Scientist: How can a nanobody grip a surface where aromatic and aliphatic side chains mix with charges and exposed backbone? That is the problem posed by this site on the cytochrome c biogenesis protein CcmG from Candidatus Symbiobacter mobilis.

Target sequence: MTATAWQSAGQSAAVWRSEDMLGKVWVLHAWASWCAACRQDHDWLMWTLHRESDRPTGLSIIGLDYKDPQGALWLQRAGNPYDVVVTDPTGAMGLQWGLTALPETFVIDASGTIRHHQSGPLTQEIWQNTLLPLIHTLMHSRTGAFTQ

Starting nanobody: DVQLVESGGGLVQAGGSLRLSCAASGFTFSGNAMYWGRQAPGKGREWVSGINAFGGAKAYASSVKGRFTISRDNAKNTLYLQMNNLKPEDTALYYCVKTTFILSFLGHYLVILMYWGQGTQVTVSS

This is the structural model for those sequences.
């Protein structure tokens, strides 16, 4: 039987690190399957943004699956909007990022600097009015995060 | 053994319709979100549409929105794509897709595996 395995840092056995994103603008979205507010924005992120034309080409969205043993099952059932899912079973990474609640969203520039921190579920309004203009500015710079 | 078998492709004139089917076996179909992708000659794979495990949430690429409809029959383990108002640009090999997640060796991230069938050819003449 033929199945094509397609994608992943895990096929190389490499550990994903935030340093691997240097040179790229990216988004970190902290979530958990047990979080009702996170489930609210998952459908928007997965079925509206991820698959509509509103997502800039080349933008990576990384999921931080916070203290969530059922996260993989949830994504399998509901869909996976993330390019990479980082698991945080102890919550140690969430502490390093300064998480106070879920969901939270961070916009990171090409130098690795956090340029925006959004608390609460993403919506079309937050995306279009707050996140997307910043992301476009950061991505259209000649040197990415470095001002020309 | 995951098996995805696409059918229903063919040659059709522009403006016409086709309905693709994907017969799934070797996994719990009703527990999985499912997707359609396509690959035109000389081009990379393109995401076309997706549907959650229960059929309640659906999404489409902007190039097909309003013309294509994804659906599923969990009792028959079958995924469908109704394609209407077909254009020459829709000419491609169409695949149904499922994803599986495994935990990486050190448990730090999910490894995303995608399974594709052999595909069914859709050719739209002008």
């Amino acid at each position: 039987m033929t199945a094509t395995a397609w994608q992943s840092a895990g096929q190389s056995a490499a550990v994903w690190r935030s340093e691997d994103m240097l040179g790229k603008v990216w988004v970190l979205h902290a979530w958990a399957s047990w979080c009702a507010a996170c489930r609210q924005d998952h459908d928007w992120l997965m079925w509206t943004l991820h698959r509509e034309s509103d997502r800039p080409t080349g933008l990576s969205i990384i999921g931080l699956d916070y203290k969530d043993p059922q996260g993989a099952l949830w994504l399998q059932r509901a869909g996976n909007p993330y390019d990479v899912v980082v698991t945080d079973p102890t919550g140690a990474m969430g502490l390093q990022w300064g998480l106070t609640a879920l969901p939270e969203t961070f916009v990171i520039d090409a130098s690795g600097t956090i340029r925006h921190h959004q608390s609460g579920p993403l919506t079309q309004e937050i995306w279009q009015n707050t996140l997307l203009p910043l992301i476009h500015t950061l991505m259209h710079s000649r040197t990415g995060a470095f001002t020309q | 053994d995951v098996q995805l078998v696409e059918s229903g492709g063919g040659l059709v004139q522009a403006g016409g319709s086709l309905r693709l089917s994907c017969a799934a076996s070797g996994f719990t179909f009703s527990g999985n979100a499912m997707y359609w992708g396509r690959q035109a000659p000389g081009k990379g794979r393109e995401w076309v549409s997706g549907i959650n495990a229960f059929g309640g949430a659906k999404a489409y690429a902007s190039s097909v929105k309003g013309r294509f409809t994804i659906s599923r029959d969990n009792a028959k383990n079958t995924l469908y794509l109704q394609m209407n108002n077909l254009k020459p640009e829709d000419t491609a090999l169409y695949y149904c897709v499922k994803t599986t997640f495994i935990l990486s060796f050190l448990g730090h991230y999910l490894v995303i595996l995608m399974y594709w069938g052999q595909g069914t050819q859709v050719t739209v003449s002008s």

Colleague: All structures and binding effects here are computed, and none has been tested by experiment. Numbering runs sequentially along each chain, with no antibody scheme. At the start, the binder's CDR1 and CDR2 meet the target's helices around Trp47, Gln76 and Arg77, while CDR3 pairs with the strand bearing target Val85 and Thr87.

Scientist: What do the binder mutations G107R and M114I do in CDR3?

Colleague: Predicted binding is essentially unchanged. Arg107 lies against target Val15 but gives up the glycine's backbone hydrogen bond to Thr87, and Ile114 loses the methionine's contact with target Trp6. The starting design remains the running best.

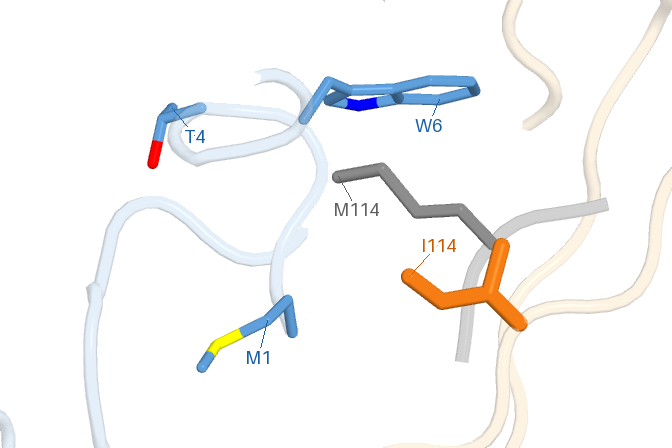
M114I near target Met1, Thr4 and Trp6, with the old side chain gray, the new one orange and target residues blue. The close-ups each come from a single predicted structure, whose polar contacts are dashed; some don't hold up in repeat predictions, and the text doesn't count them.

Scientist: How about G50I in CDR2, with L103E and Y109V in CDR3?

Colleague: This candidate ranks about level, so it is not kept. Ile50 reaches target Met46, Glu103 finds no stable partner, and Val109 trades the tyrosine's contacts with target Ala14 and Val15 for Trp16. The binder shifts, and its Asn52 and Ala57 leave target Trp47, so gains and losses may cancel.

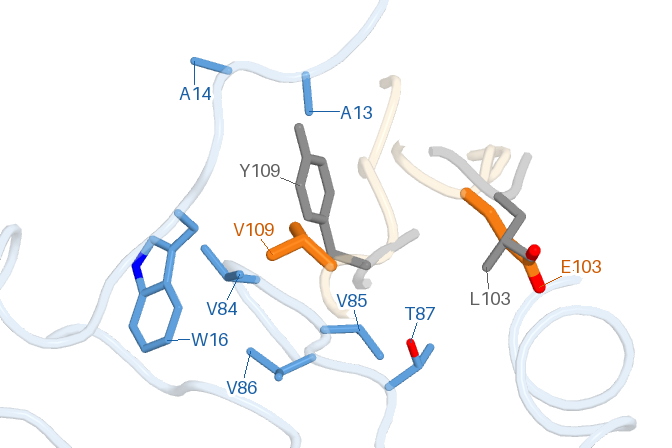
Y109V and L103E with target Ala13, Ala14, Trp16 and Val84 through Thr87.

Scientist: And L106I, I112Y and Y115W, all in CDR3?

Colleague: It ranks lower and is set aside. Binder Leu106 and Tyr115 have no lasting target contact to begin with, and Ile112 only grazes target Ser8, Asn80, Tyr82 and Asp83. The variant has no reliably modelled pose, so contacts cannot explain the drop.

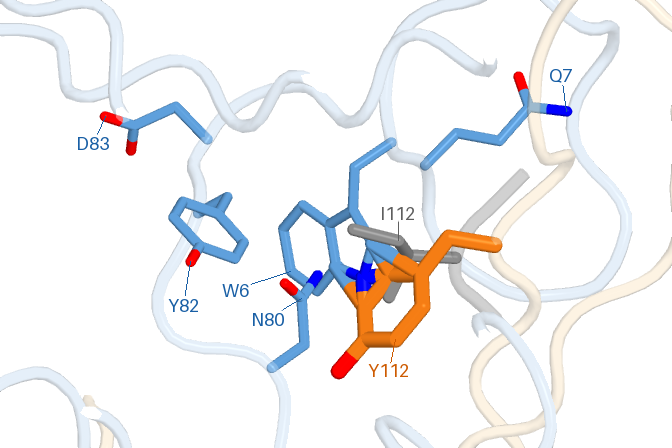
I112Y near target Trp6, Gln7, Asn80, Tyr82 and Asp83.

Scientist: What happens with G31D in CDR1 and I51V in CDR2?

Colleague: Predicted affinity rises sharply, making this the running best. Gly31 only skims target Gln76 and Arg77, whereas Asp31 forms a salt bridge with Arg77, rests against it, and hydrogen-bonds to Gln76 through its backbone. Val51, like the isoleucine, hardly meets target Trp47, though binder Tyr35 now packs there. Pairing a carboxylate with the arginine is the likeliest cause, but the mutations are not separated.

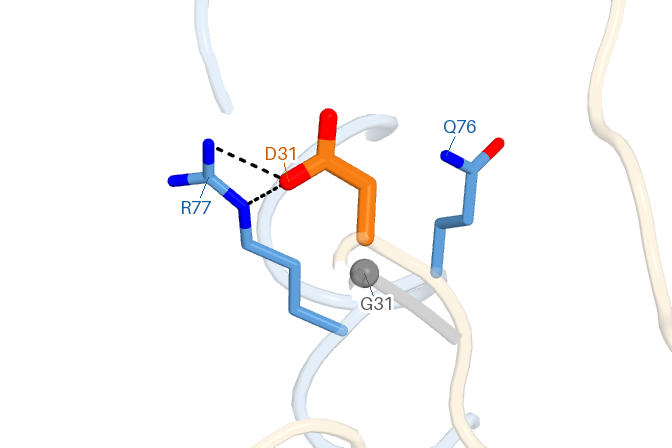
G31D beside target Gln76 and Arg77.

Scientist: On that background, what about A33S in CDR1, with H108V and L110I in CDR3?

Colleague: Computed binding goes down steeply, and the candidate is dropped. The contacts do not show why. All three positions keep their backbone bonds, to target Gln76, Thr87 and Val85 respectively, and Ser33 adds bonds to the backbone of Arg77 and Gly79. Valine and isoleucine branch close to the main chain, which might fit awkwardly here.

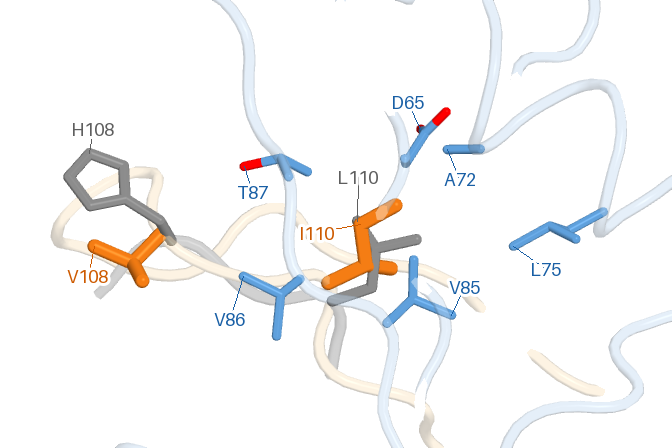
L110I and H108V with target Asp65, Ala72, Leu75 and Val85 through Thr87.

Scientist: What comes of N52R and A59G in CDR2?

Colleague: Predicted binding is reduced, so neither is carried forward. Arg52 gains a salt bridge with target Asp43 and hydrogen bonds to His42 and the Ala78 backbone, but loses the asparagine's packing on target Trp47. Gly59 lacks the methyl that lies against target Trp47 and Arg51. The polar gains may not repay that lost packing.

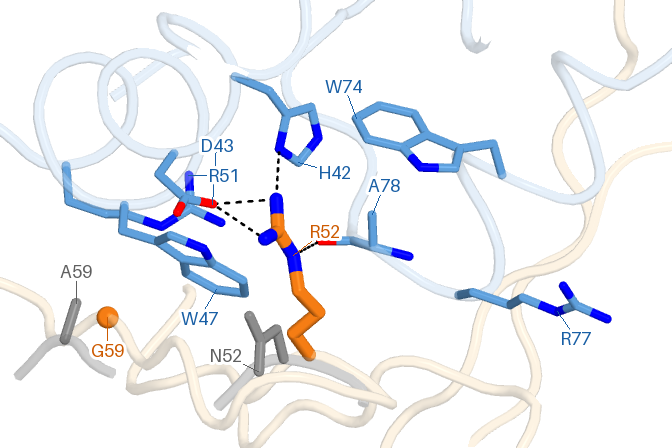
N52R and A59G with target His42, Asp43, Trp47, Arg51 and Ala78.

Scientist: How does CDR3 respond to H108N, Y109I and I112N?

Colleague: The candidate ranks higher and becomes the running best. Asn108 keeps the histidine's backbone bonds to target Thr87, while adding contact with Val15 and a hydrogen bond to the Trp16 backbone. Ile109 exchanges the tyrosine's hold on target Ala14 and Val15 for hydrophobic packing on Val84, and Asn112 stays peripheral. Elsewhere, binder Thr100 bonds to target Gln76 and binder Ala57 meets Asp43. A better seat along the strand is plausible, though no single mutation can take the credit.

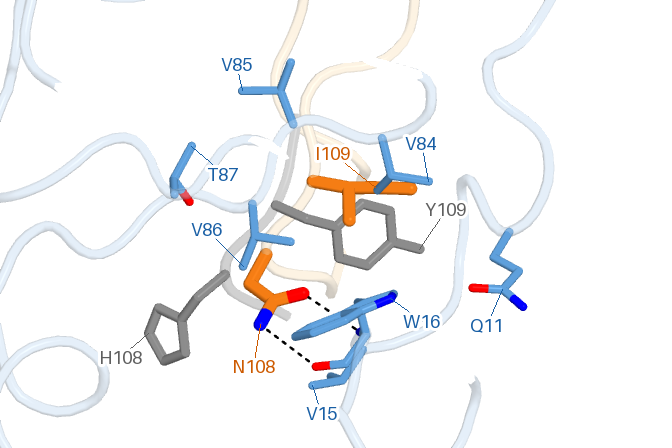
Y109I and H108N with target Val15, Trp16 and Val84 through Thr87.

Scientist: Where do A59W and N108T take that design?

Colleague: Predicted affinity falls a long way, and both are discarded. Trp59 still touches target Trp47 but loses the alanine's contact with Arg51. Thr108 retains the backbone bonds to target Thr87, yet loses Val15 and Trp16. The shorter side chain may lack the amide's reach, or the indole at 59 may be too bulky.

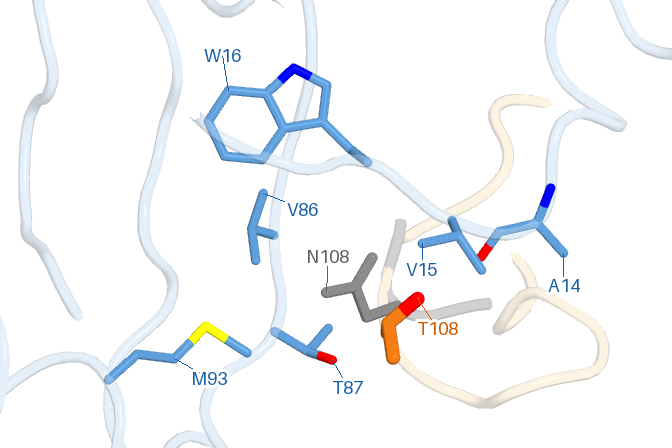
N108T with target Ala14, Val15, Trp16 and Thr87.

Scientist: And A33D together with N52I?

Colleague: That candidate ranks far lower and is not kept. In the running best, Ala33 pairs backbone to backbone with target Gln76, and Asn52 lies against target Trp47 and Ala78. A charge so close to the target's backbone could be costly, but with no trustworthy pose for the variant, that is conjecture.

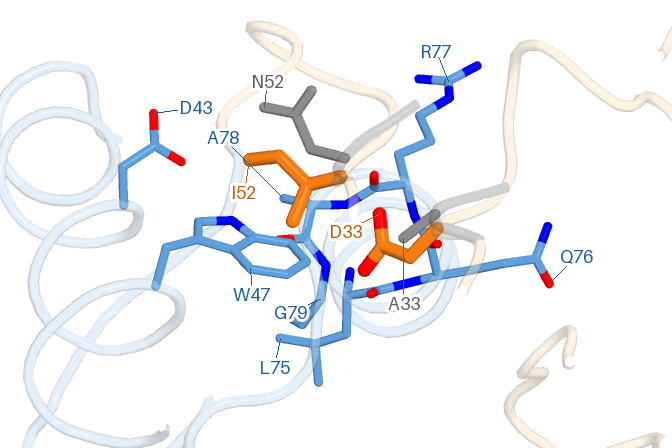
N52I and A33D laid onto the earlier design's pose, with target Asp43, Trp47 and Leu75 through Gly79.

Scientist: What is the effect of A57T in CDR2 and I109Q in CDR3?

Colleague: Computed binding goes down, so the running best stands. Thr57 keeps the alanine's packing and adds a hydrogen bond to target Asp43, while Gln109 keeps target Val84 and adds Trp16. However, binder Asn52 loses target Trp47 and Ala78, and binder Tyr35 loses Met46. The cost may lie in that disturbed packing nearby.

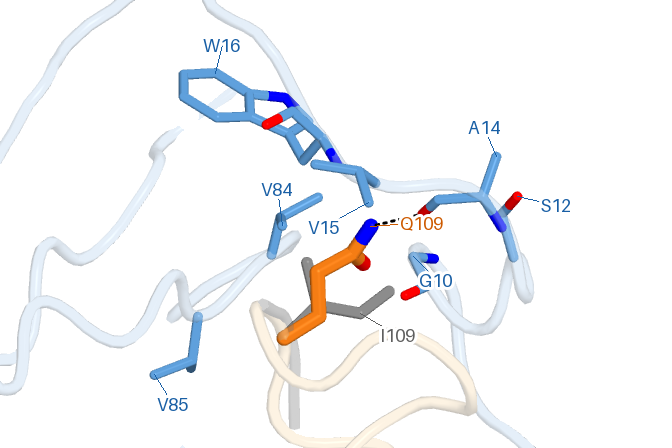
I109Q with target Ala14, Val15, Trp16, Val84 and Val85.

Scientist: What about F54L in CDR2 with S104I in CDR3?

Colleague: Predicted binding is greatly reduced, and neither stays. The Phe54 ring lies against target Trp74 and Arg77, good partners for an aromatic face, whereas Leu54 holds neither. Ile104 loses the serine's contact with target Ser12. The pose also moves, breaking binder Asn108's bond to Trp16 and Ile109's contact with Val84. Either mutation could trigger that shift.

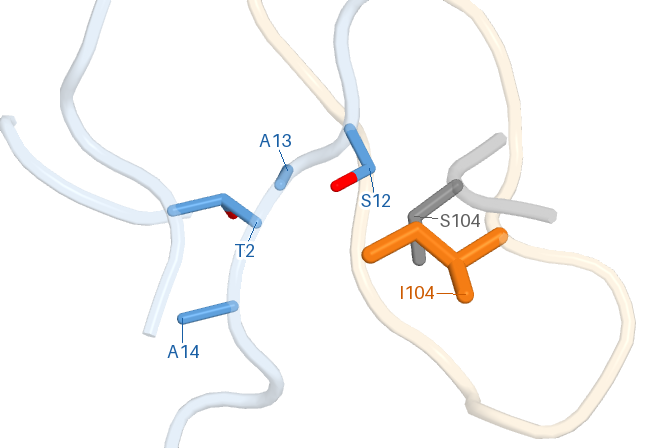
S104I near target Thr2, Ser12, Ala13 and Ala14.

Scientist: How do T99I, F105V and M114Y fare in CDR3?

Colleague: Predicted affinity holds roughly steady, and the running best is retained. Binder positions 99 and 105 only brush the target, before and after. Tyr114 goes from the methionine's glancing contact to a backbone bond with target Trp6 and packing on Ser8, which suggests that extra contacts at this edge count for little.

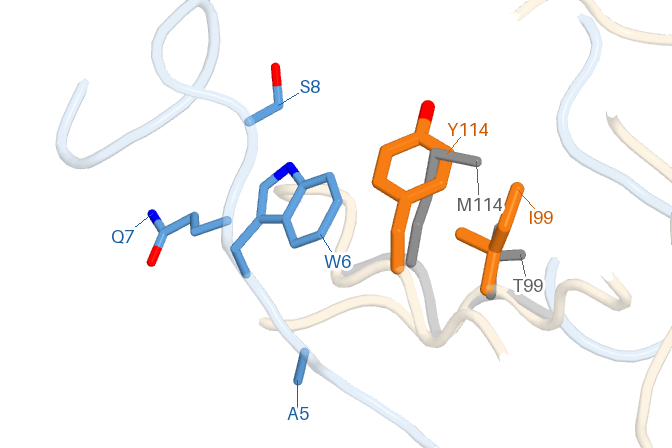
M114Y and T99I with target Ala5, Trp6, Gln7 and Ser8.

Scientist: And A57R in CDR2, with L103P and L113K in CDR3?

Colleague: The candidate ranks lower and goes no further. Arg57 adds a salt bridge to the alanine's contact with target Asp43, but Pro103 loses the leucine's packing on target Thr87, and Lys113 has no steady partner. As the binder shifts, its Phe54 leaves target Trp74 and Arg77, and its Tyr35 leaves Trp47. Those aromatic contacts may be worth more than the charge pair.

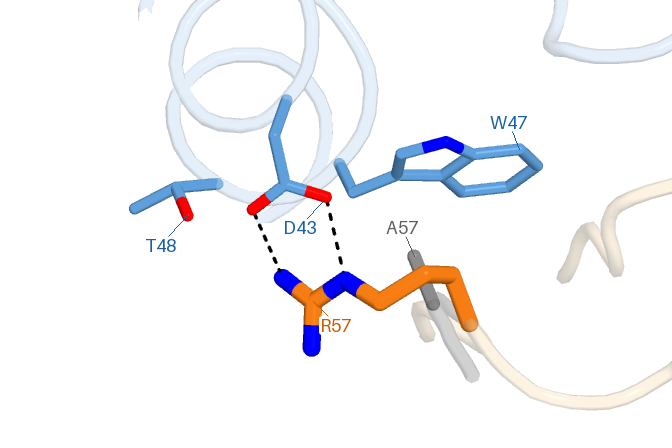
A57R with target Asp43, Trp47 and Thr48.

Scientist: What follows from D31V in CDR1, with N112Y and Y115F in CDR3?

Colleague: Computed binding goes down heavily, so these are left behind. Val31 still rests on target Arg77, but the salt bridge and the bond to Gln76 are gone. Tyr112 gains target Asn80, Phe115 has no stable contact, and binder Phe54 loses target Trp74. This supports a role for the charge at 31, although Tyr112 also appears in an earlier lower-ranked candidate.

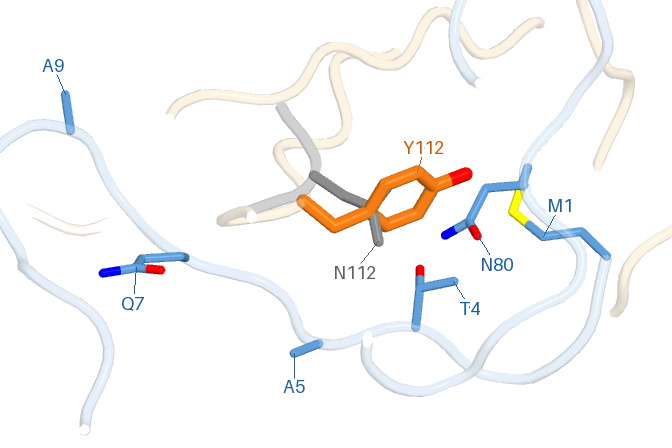
N112Y near target Thr4, Ala5, Gln7, Ala9 and Asn80.

Scientist: What about A59S in CDR2 and L113A in CDR3?

Colleague: Predicted binding is about the same, so they are not adopted. Ser59 preserves the alanine's packing on target Trp47 and Arg51 and adds a bond to that tryptophan's backbone, while binder Tyr35 loses target Met46. Position 113 stays marginal. A small side chain seems sufficient at 59, unlike glycine or tryptophan, which both lose Arg51.

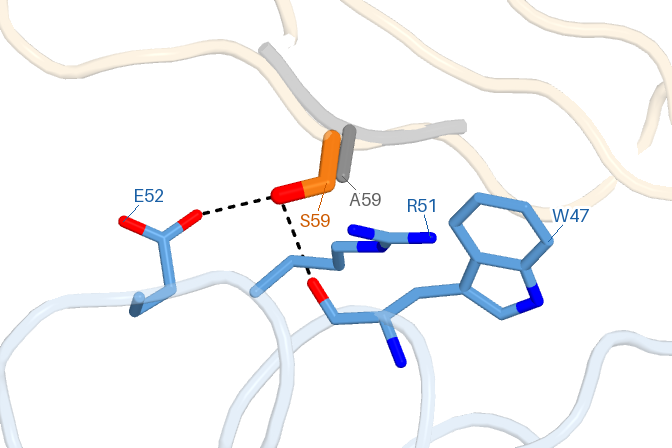
A59S with target Trp47, Arg51 and Glu52.

Scientist: Which design is best overall?

Colleague: The one carrying G31D, I51V, H108N, Y109I and I112N. It ranks far higher than the start, and its interface is modelled with confidence.

Final nanobody: DVQLVESGGGLVQAGGSLRLSCAASGFTFSDNAMYWGRQAPGKGREWVSGVNAFGGAKAYASSVKGRFTISRDNAKNTLYLQMNNLKPEDTALYYCVKTTFILSFLGNILVNLMYWGQGTQVTVSS

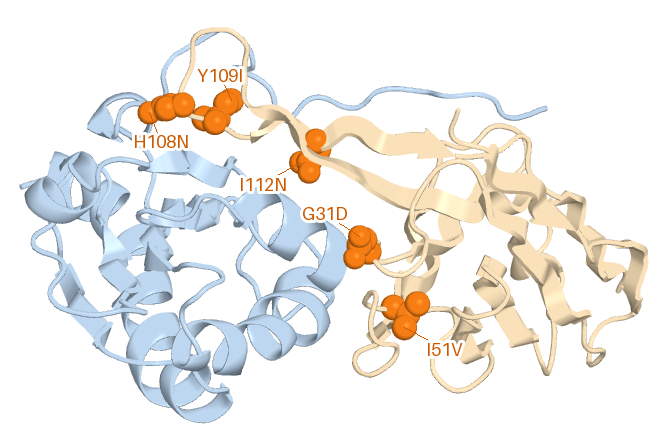
The final complex, with the target pale blue, the binder pale orange and side chains that differ from the start as orange spheres.

Scientist: So what does this target want from a binder?

Colleague: At the helices, the predictions favor aspartate at binder position 31 and aromatic Phe54, both facing target Arg77, with binder Ala33 and Phe101 at Gln76. Around target Trp47, they favor the binder's Tyr35, Asn52 and Ala57, with alanine or serine at 59. Along the strand, they favor Asn108 linking target Thr87 and Trp16, hydrophobic Ile109 on Val84, and Leu110 pairing with Val85.

Since mutations come in groups, the cautions are tentative. The predictions disfavor replacing binder Ala33 or Asn52, putting valine or threonine at 108, using glycine or a bulky ring at 59, and gaining polar bonds to target Asp43 at the expense of packing on Trp47.